Side-chain changes at the interface between a minibinder and ribonuclease VapC

The binder covers a surface of the bacterial ribonuclease VapC where helices and their adjoining loops form a hydrophobic patch with a largely acidic rim. The binder is a helical protein of 94 residues. All structures and all effects on binding described here come from computation rather than experiment.

Target sequence: MKITADTNVLVRALVQDDPDQASAASALLERAELVAIPLPVLCELVWVLRRMYRFSTCDCIGAIEALLASESVRTDRPAVRAGMQLMAAGGDFADGVIAYGGRQLGGQQLVTFDRDAARLLAAAGEPVLLL

Starting binder sequence: SKELERKIYSLKEETLSKIDKVIASSTDKKARIDLWFIKVGVAVLVHLALEDDKKEVYRKRAKELKKQIKSFDSKKLKRLFDLLLKEMNKRVNQ

In the starting design, the binder's second helix lies across the patch, setting F37, V40, A43 and V44 against a surface that includes target L14, V15, F55, A63 and A66. The first helix reaches target D59, and the third runs past target Q16, D17 and P19. Each variant is made from the running best, initially the starting design, and compared with it.

(1) A43V, in the binder's second helix, is predicted to bind worse. The alanine rests against target F55 and D59, whereas the valine variant cannot be placed reliably on the target. A branched side chain may be too bulky where the helix approaches so closely, and the starting design remains the running best.

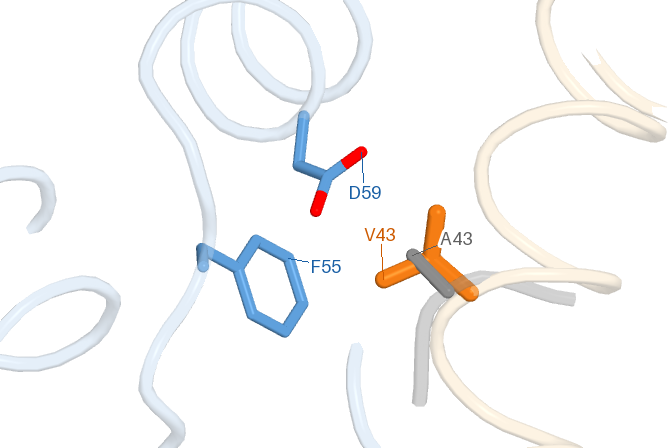
A43V beside target F55 and D59, with the old side chain in gray, the new one in orange and target residues in blue. Each close-up shows one of several predicted models, with close polar atoms joined by dashes; a bond that most other predictions lack is treated as absent in the text.

(2) With E64W, in the third helix, the modelled interaction gets weaker. The glutamate only grazes target Q16, and the tryptophan variant has no dependable bound arrangement. The contacts therefore offer little explanation, although a large aromatic ring may be a poor match for this polar edge. Binder E64 stays.

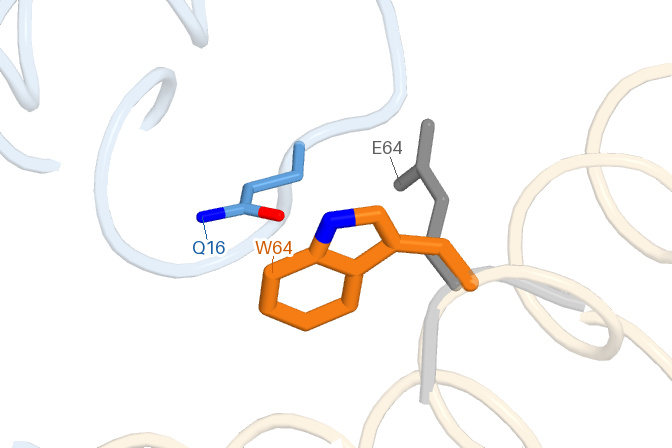
E64W near target Q16, with the variant laid onto the earlier design's pose.

(3) L16Q, in the first helix, is expected to enhance affinity greatly. Leucine makes only marginal contact with target D59 and has no polar group to offer its carboxylate. Glutamine forms a hydrogen bond to that aspartate, which already pairs with binder K12. Giving the charged group a polar partner in place of a hydrophobic neighbour plausibly accounts for the gain, and this variant becomes the running best.

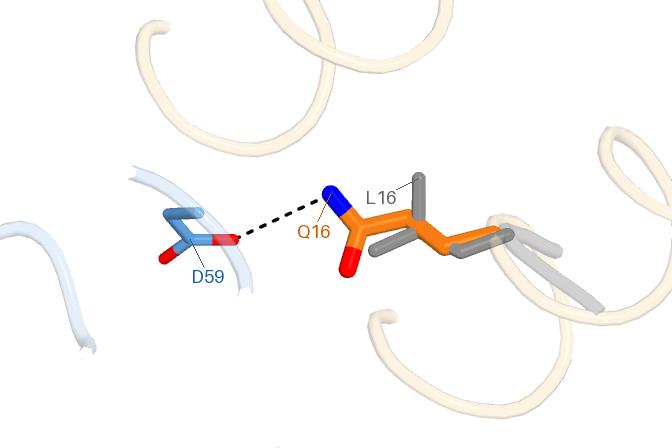
L16Q beside target D59.

(4) K12H ranks far worse. The lysine, in the first helix, forms a salt bridge with target D59, and with histidine the binder's placement becomes uncertain. Histidine is shorter and mostly uncharged at neutral pH, so it probably lacks both the reach and the charge that this aspartate calls for. The lysine is retained.

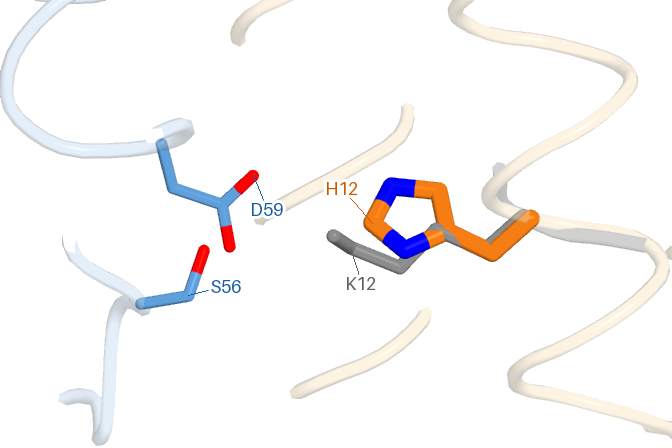
K12H with target S56 and D59.

(5) K12Q+F37Y is predicted to diminish binding sharply. In the running best, binder K12 pairs with target D59 and binder F37 lies against target L14 and A66, but the variant yields no trustworthy complex. Glutamine removes the positive charge, while tyrosine brings a hydroxyl to a nonpolar site. Either could be responsible, and neither is carried forward.

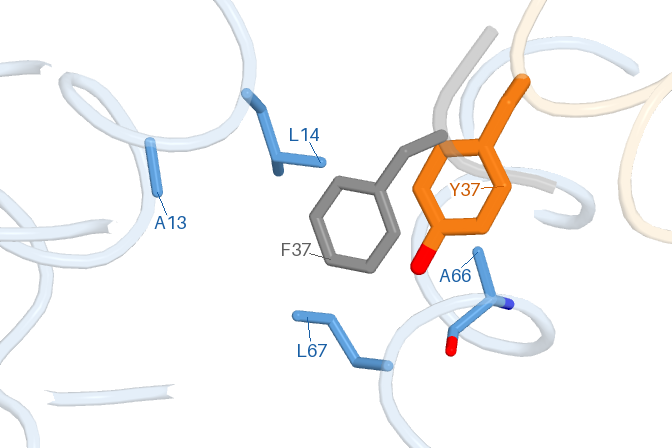
F37Y among target A13, L14, A66 and L67.

(6) R61F, in the third helix, is predicted to bind far worse. In the running best, the arginine lies along target Q16 and donates a hydrogen bond to the backbone of target V15. Phenylalanine keeps the contact with target Q16 but cannot make that bond, and binder H47 also loses its hydrogen bond to the backbone of target Y53. The penalty may thus reflect a disturbance extending beyond the mutated site, and R61 stays.

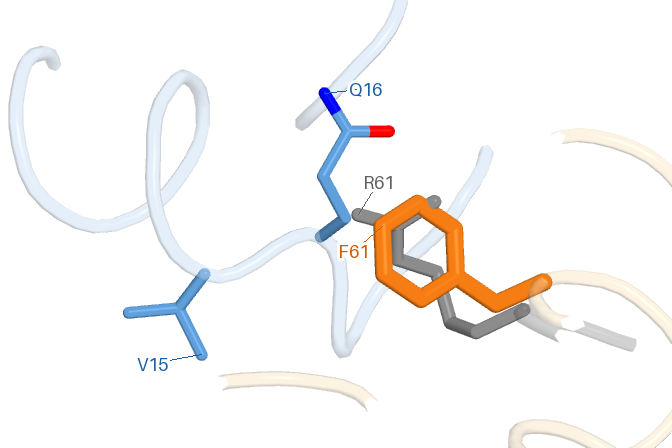
R61F next to target V15 and Q16.

(7) The modelled interaction gets much weaker with F37Q+V57A. Before mutation, binder F37 contacts target L14 and A66, and binder V57, in the third helix, contacts target D17. Afterwards the binding mode is too uncertain to describe. Replacing a ring with an amide and shortening the valine both remove nonpolar surface, a likely cost that cannot be divided between them. The pair is set aside.

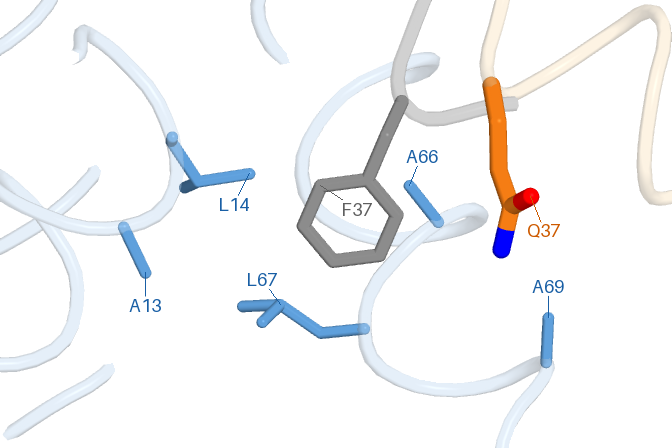
F37Q with target A13, L14, A66, L67 and A69.

(8) F37Y+R61A is expected to reduce affinity substantially. Tyrosine still sits against target L14 and A66, whereas alanine gives up the arginine's hydrogen bond to target V15 and its contact with target Q16. The visible loss is at binder position 61, but a cost from placing a hydroxyl among hydrophobic residues cannot be excluded. The running best is unchanged.

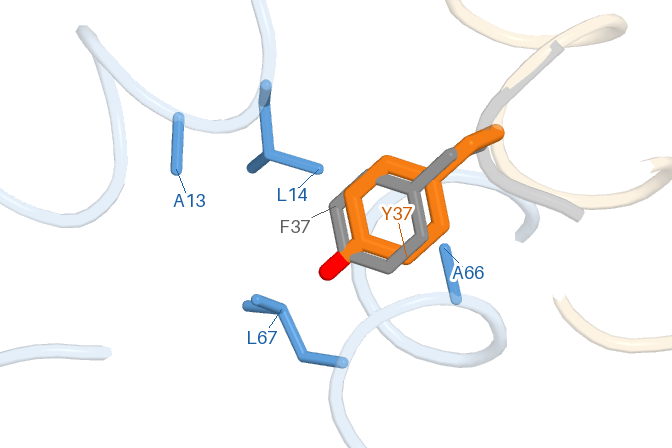
F37Y alongside target A13, L14, A66 and L67.

(9) R61L+E64Y, both in the third helix, ranks far worse. Binder R61 engages target V15 and Q16, and binder E64 brushes the latter, but the replacements leave no well-defined complex. Leucine cannot reproduce the arginine's hydrogen bonding, which fits the earlier results at position 61, although the tyrosine may also contribute. Neither mutation is kept.

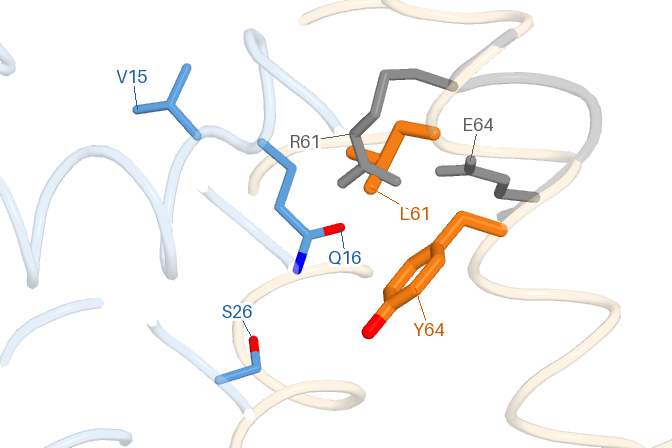
R61L+E64Y with target V15, Q16 and S26.

(10) Q16N in the binder is predicted to bind worse. Asparagine keeps the amide but is a methylene shorter, and the hydrogen bond to target D59 gives way to a glancing contact. Elsewhere, binder W36 gains contact with target G62, and binder R61 loses its bond to the target V15 backbone. Together with the leucine result, this suggests that position 16 needs both polarity and reach, and glutamine remains.

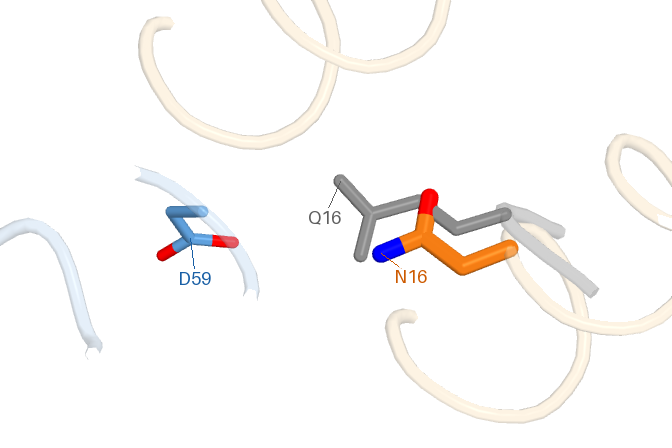
Binder mutation Q16N beside target D59.

(11) V46A+V57L leaves predicted binding about the same. Binder position 46 makes no persistent target contact as either valine or alanine, and leucine at 57 meets target D17 as valine does. The hydrogen bond from binder R61 to the target V15 backbone disappears without an evident penalty, so that bond alone is unlikely to explain the large losses seen when the arginine is replaced. The variant is not adopted.

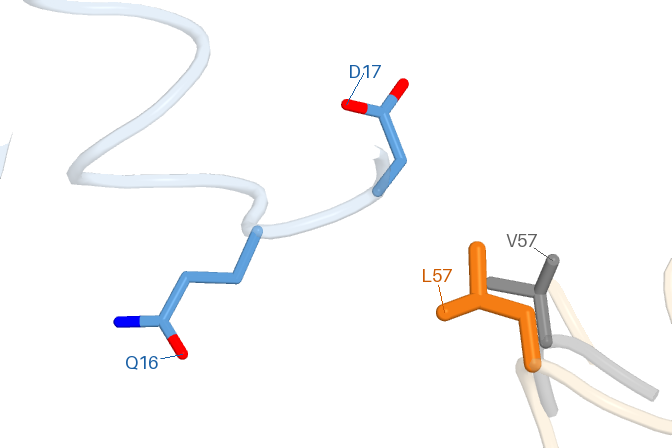
V57L near target Q16 and D17.

(12) F37I is predicted to diminish binding markedly. Isoleucine keeps the contact with target A66 but no longer reaches target L14, and the surrounding interface rearranges. Binder K29 loses its salt bridge to target E71, binder W36 leaves target A66, and binder V40 trades target L14 for G62. New contacts from binder L48 and K54 to target D17 do not compensate. The phenyl ring, which is retained, appears to help seat the whole helix.

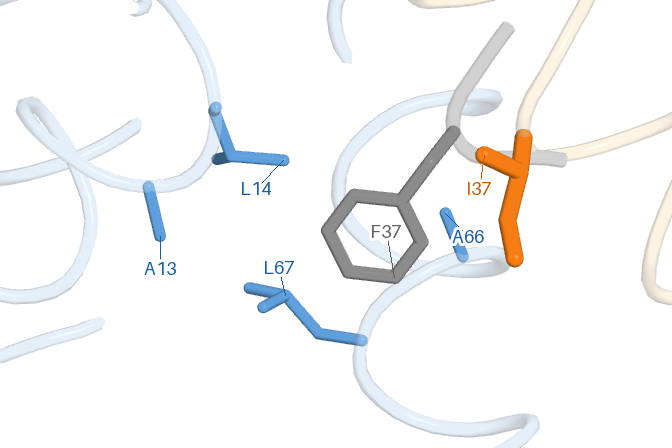
F37I among target A13, L14, A66 and L67.

(13) With W36F+L48F, both in the second helix, the modelled interaction gets stronger. The smaller ring at 36 keeps target E65 and A66 and adds A69, while phenylalanine at 48 reaches target D17, where leucine has no lasting contact. Binder K39 gains a salt bridge to target E65, and the hydrogen bond from binder R61 moves from the target V15 backbone to target Q16. Either ring may improve the fit, and both pass into the new running best.

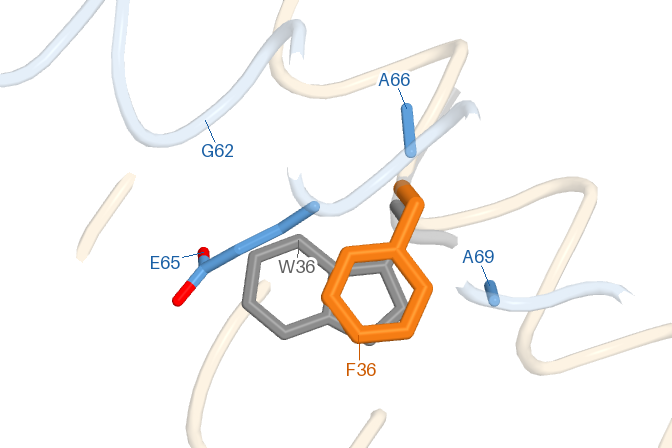
W36F with target G62, E65, A66 and A69.

(14) V44A is predicted to boost binding. Alanine preserves the valine's contacts with target V15 and F55, and binder F48, a helical turn away, now also touches target V15. The salt bridge between binder E51 and target R54 is lost. A smaller side chain may let this part of the helix settle more snugly on the hydrophobic patch, outweighing the peripheral ion pair. This variant becomes the running best.

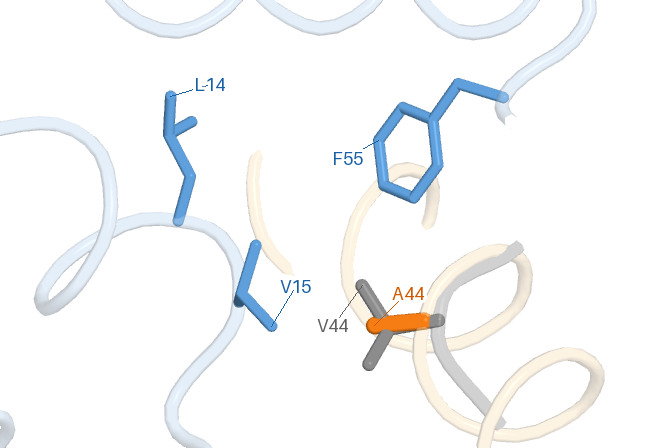
V44A facing target L14, V15 and F55.

(15) I33V, in the second helix, ranks about the same as the running best. Isoleucine contacts target A69 and S70, whereas the shorter valine reaches only A69. The serine contact, at the margin of the site, seems to contribute little. With no gain from the mutation, I33 is retained.

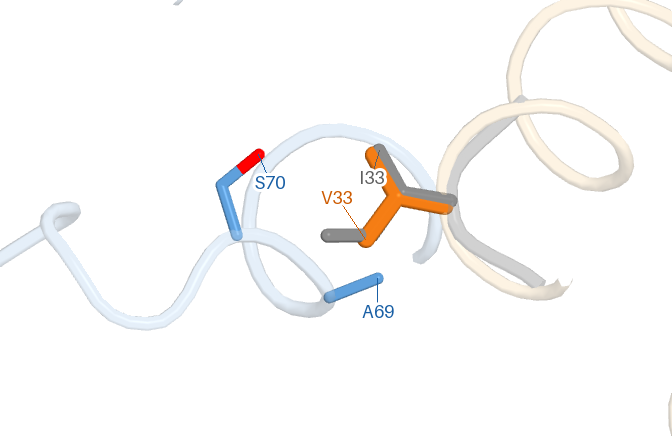
I33V beside target A69 and S70.

(16) K39R is expected to leave affinity essentially unchanged. The lysine forms a salt bridge with target E65, while arginine, despite carrying the same charge, only skims target C58, D59 and G62. The bridge may be worth little, as is common for ion pairs exposed to water. The running best keeps K39.

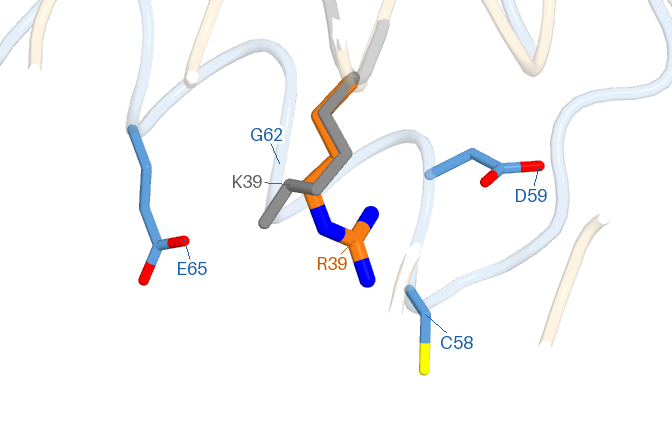
K39R with target C58, D59, G62 and E65.

(17) F48K+R61S is predicted to bind worse. Phenylalanine lies against target V15 and D17; lysine keeps the D17 contact, adds a salt bridge to it and donates a hydrogen bond to the V15 backbone. Salt bridges also form from binder E51 to target R54 and from binder K54 to target D17. Serine, however, scarcely reaches target Q16, which the arginine holds through packing and a hydrogen bond. The added ion pairs apparently cannot repay the loss of the ring, the arginine or both, and the variant is dropped.

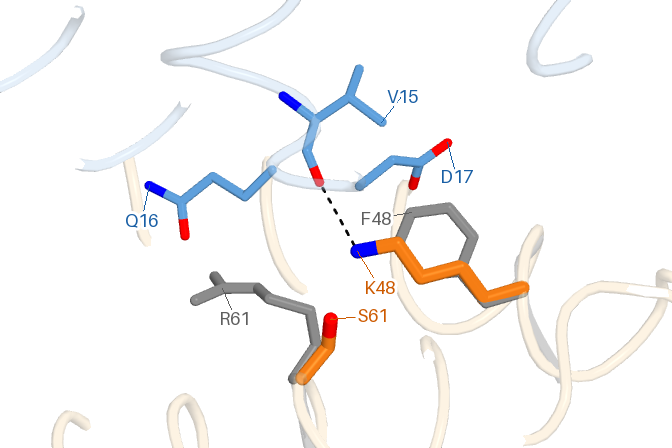
F48K+R61S near target V15, Q16 and D17.

(18) I33L+F36Y makes no appreciable difference to the modelled interaction. Leucine covers target A69 and S70 as isoleucine does, and tyrosine matches the phenylalanine's contacts with target E65, A66 and A69. This stretch of the second helix seems to tolerate conservative exchanges, perhaps because a hydroxyl at the rim can remain solvated. Neither mutation is carried forward.

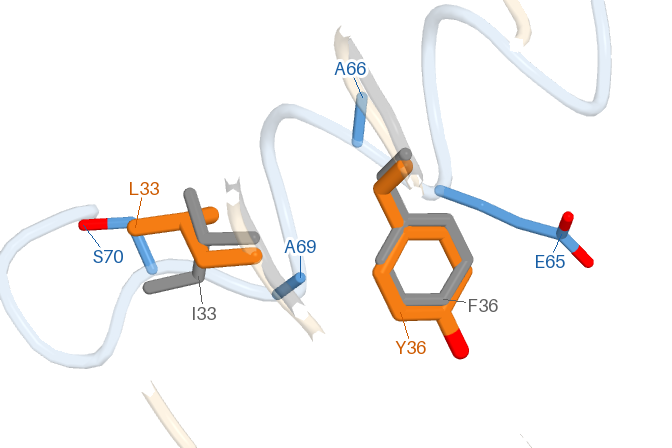
I33L+F36Y with target E65, A66, A69 and S70.

The best design overall is variant 14, which carries L16Q+W36F+V44A+L48F. It is predicted to bind far better than the starting design, and its interface is modelled with confidence.

Final binder sequence: SKELERKIYSLKEETQSKIDKVIASSTDKKARIDLFFIKVGVAALVHFALEDDKKEVYRKRAKELKKQIKSFDSKKLKRLFDLLLKEMNKRVNQ

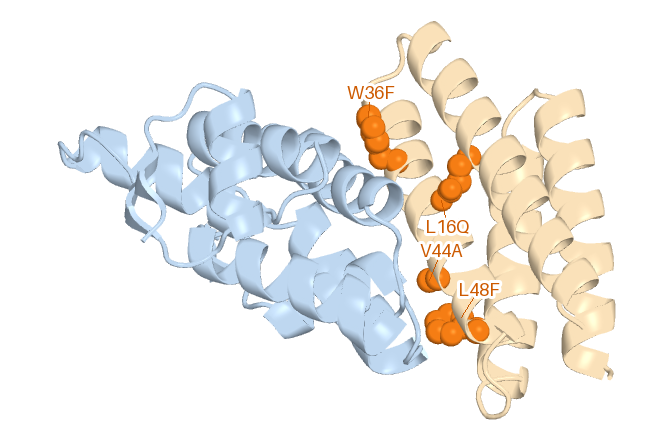
The whole final complex, with the target in pale blue, the binder in pale orange and side chains that differ from the start as orange spheres.

The predictions favor a binder whose central helix matches the relief of the hydrophobic patch on VapC. Phenylalanine is preferred at binder position 37, over target L14 and A66, and alanine at 43 and 44, where the helix passes target F55. Phenylalanines at 36 and 48 are favored as a pair. Binder V40, on target L14, F55 and A63, and binder H47, on target Y53, complete this face, although neither is varied.

On the flanks, the predictions favor long polar side chains: lysine at binder position 12 and glutamine at 16 for target D59, and arginine at 61 for target Q16. Binder positions 33, 39 and 57 accept conservative replacements. The changes to avoid, judged by computed binding, are valine at 43 or 44, a shorter or nonpolar residue at 16, loss of the charge at 12 and tryptophan at 64. Every variant that replaces binder F37 or R61 also ranks worse, even when it gains contacts elsewhere.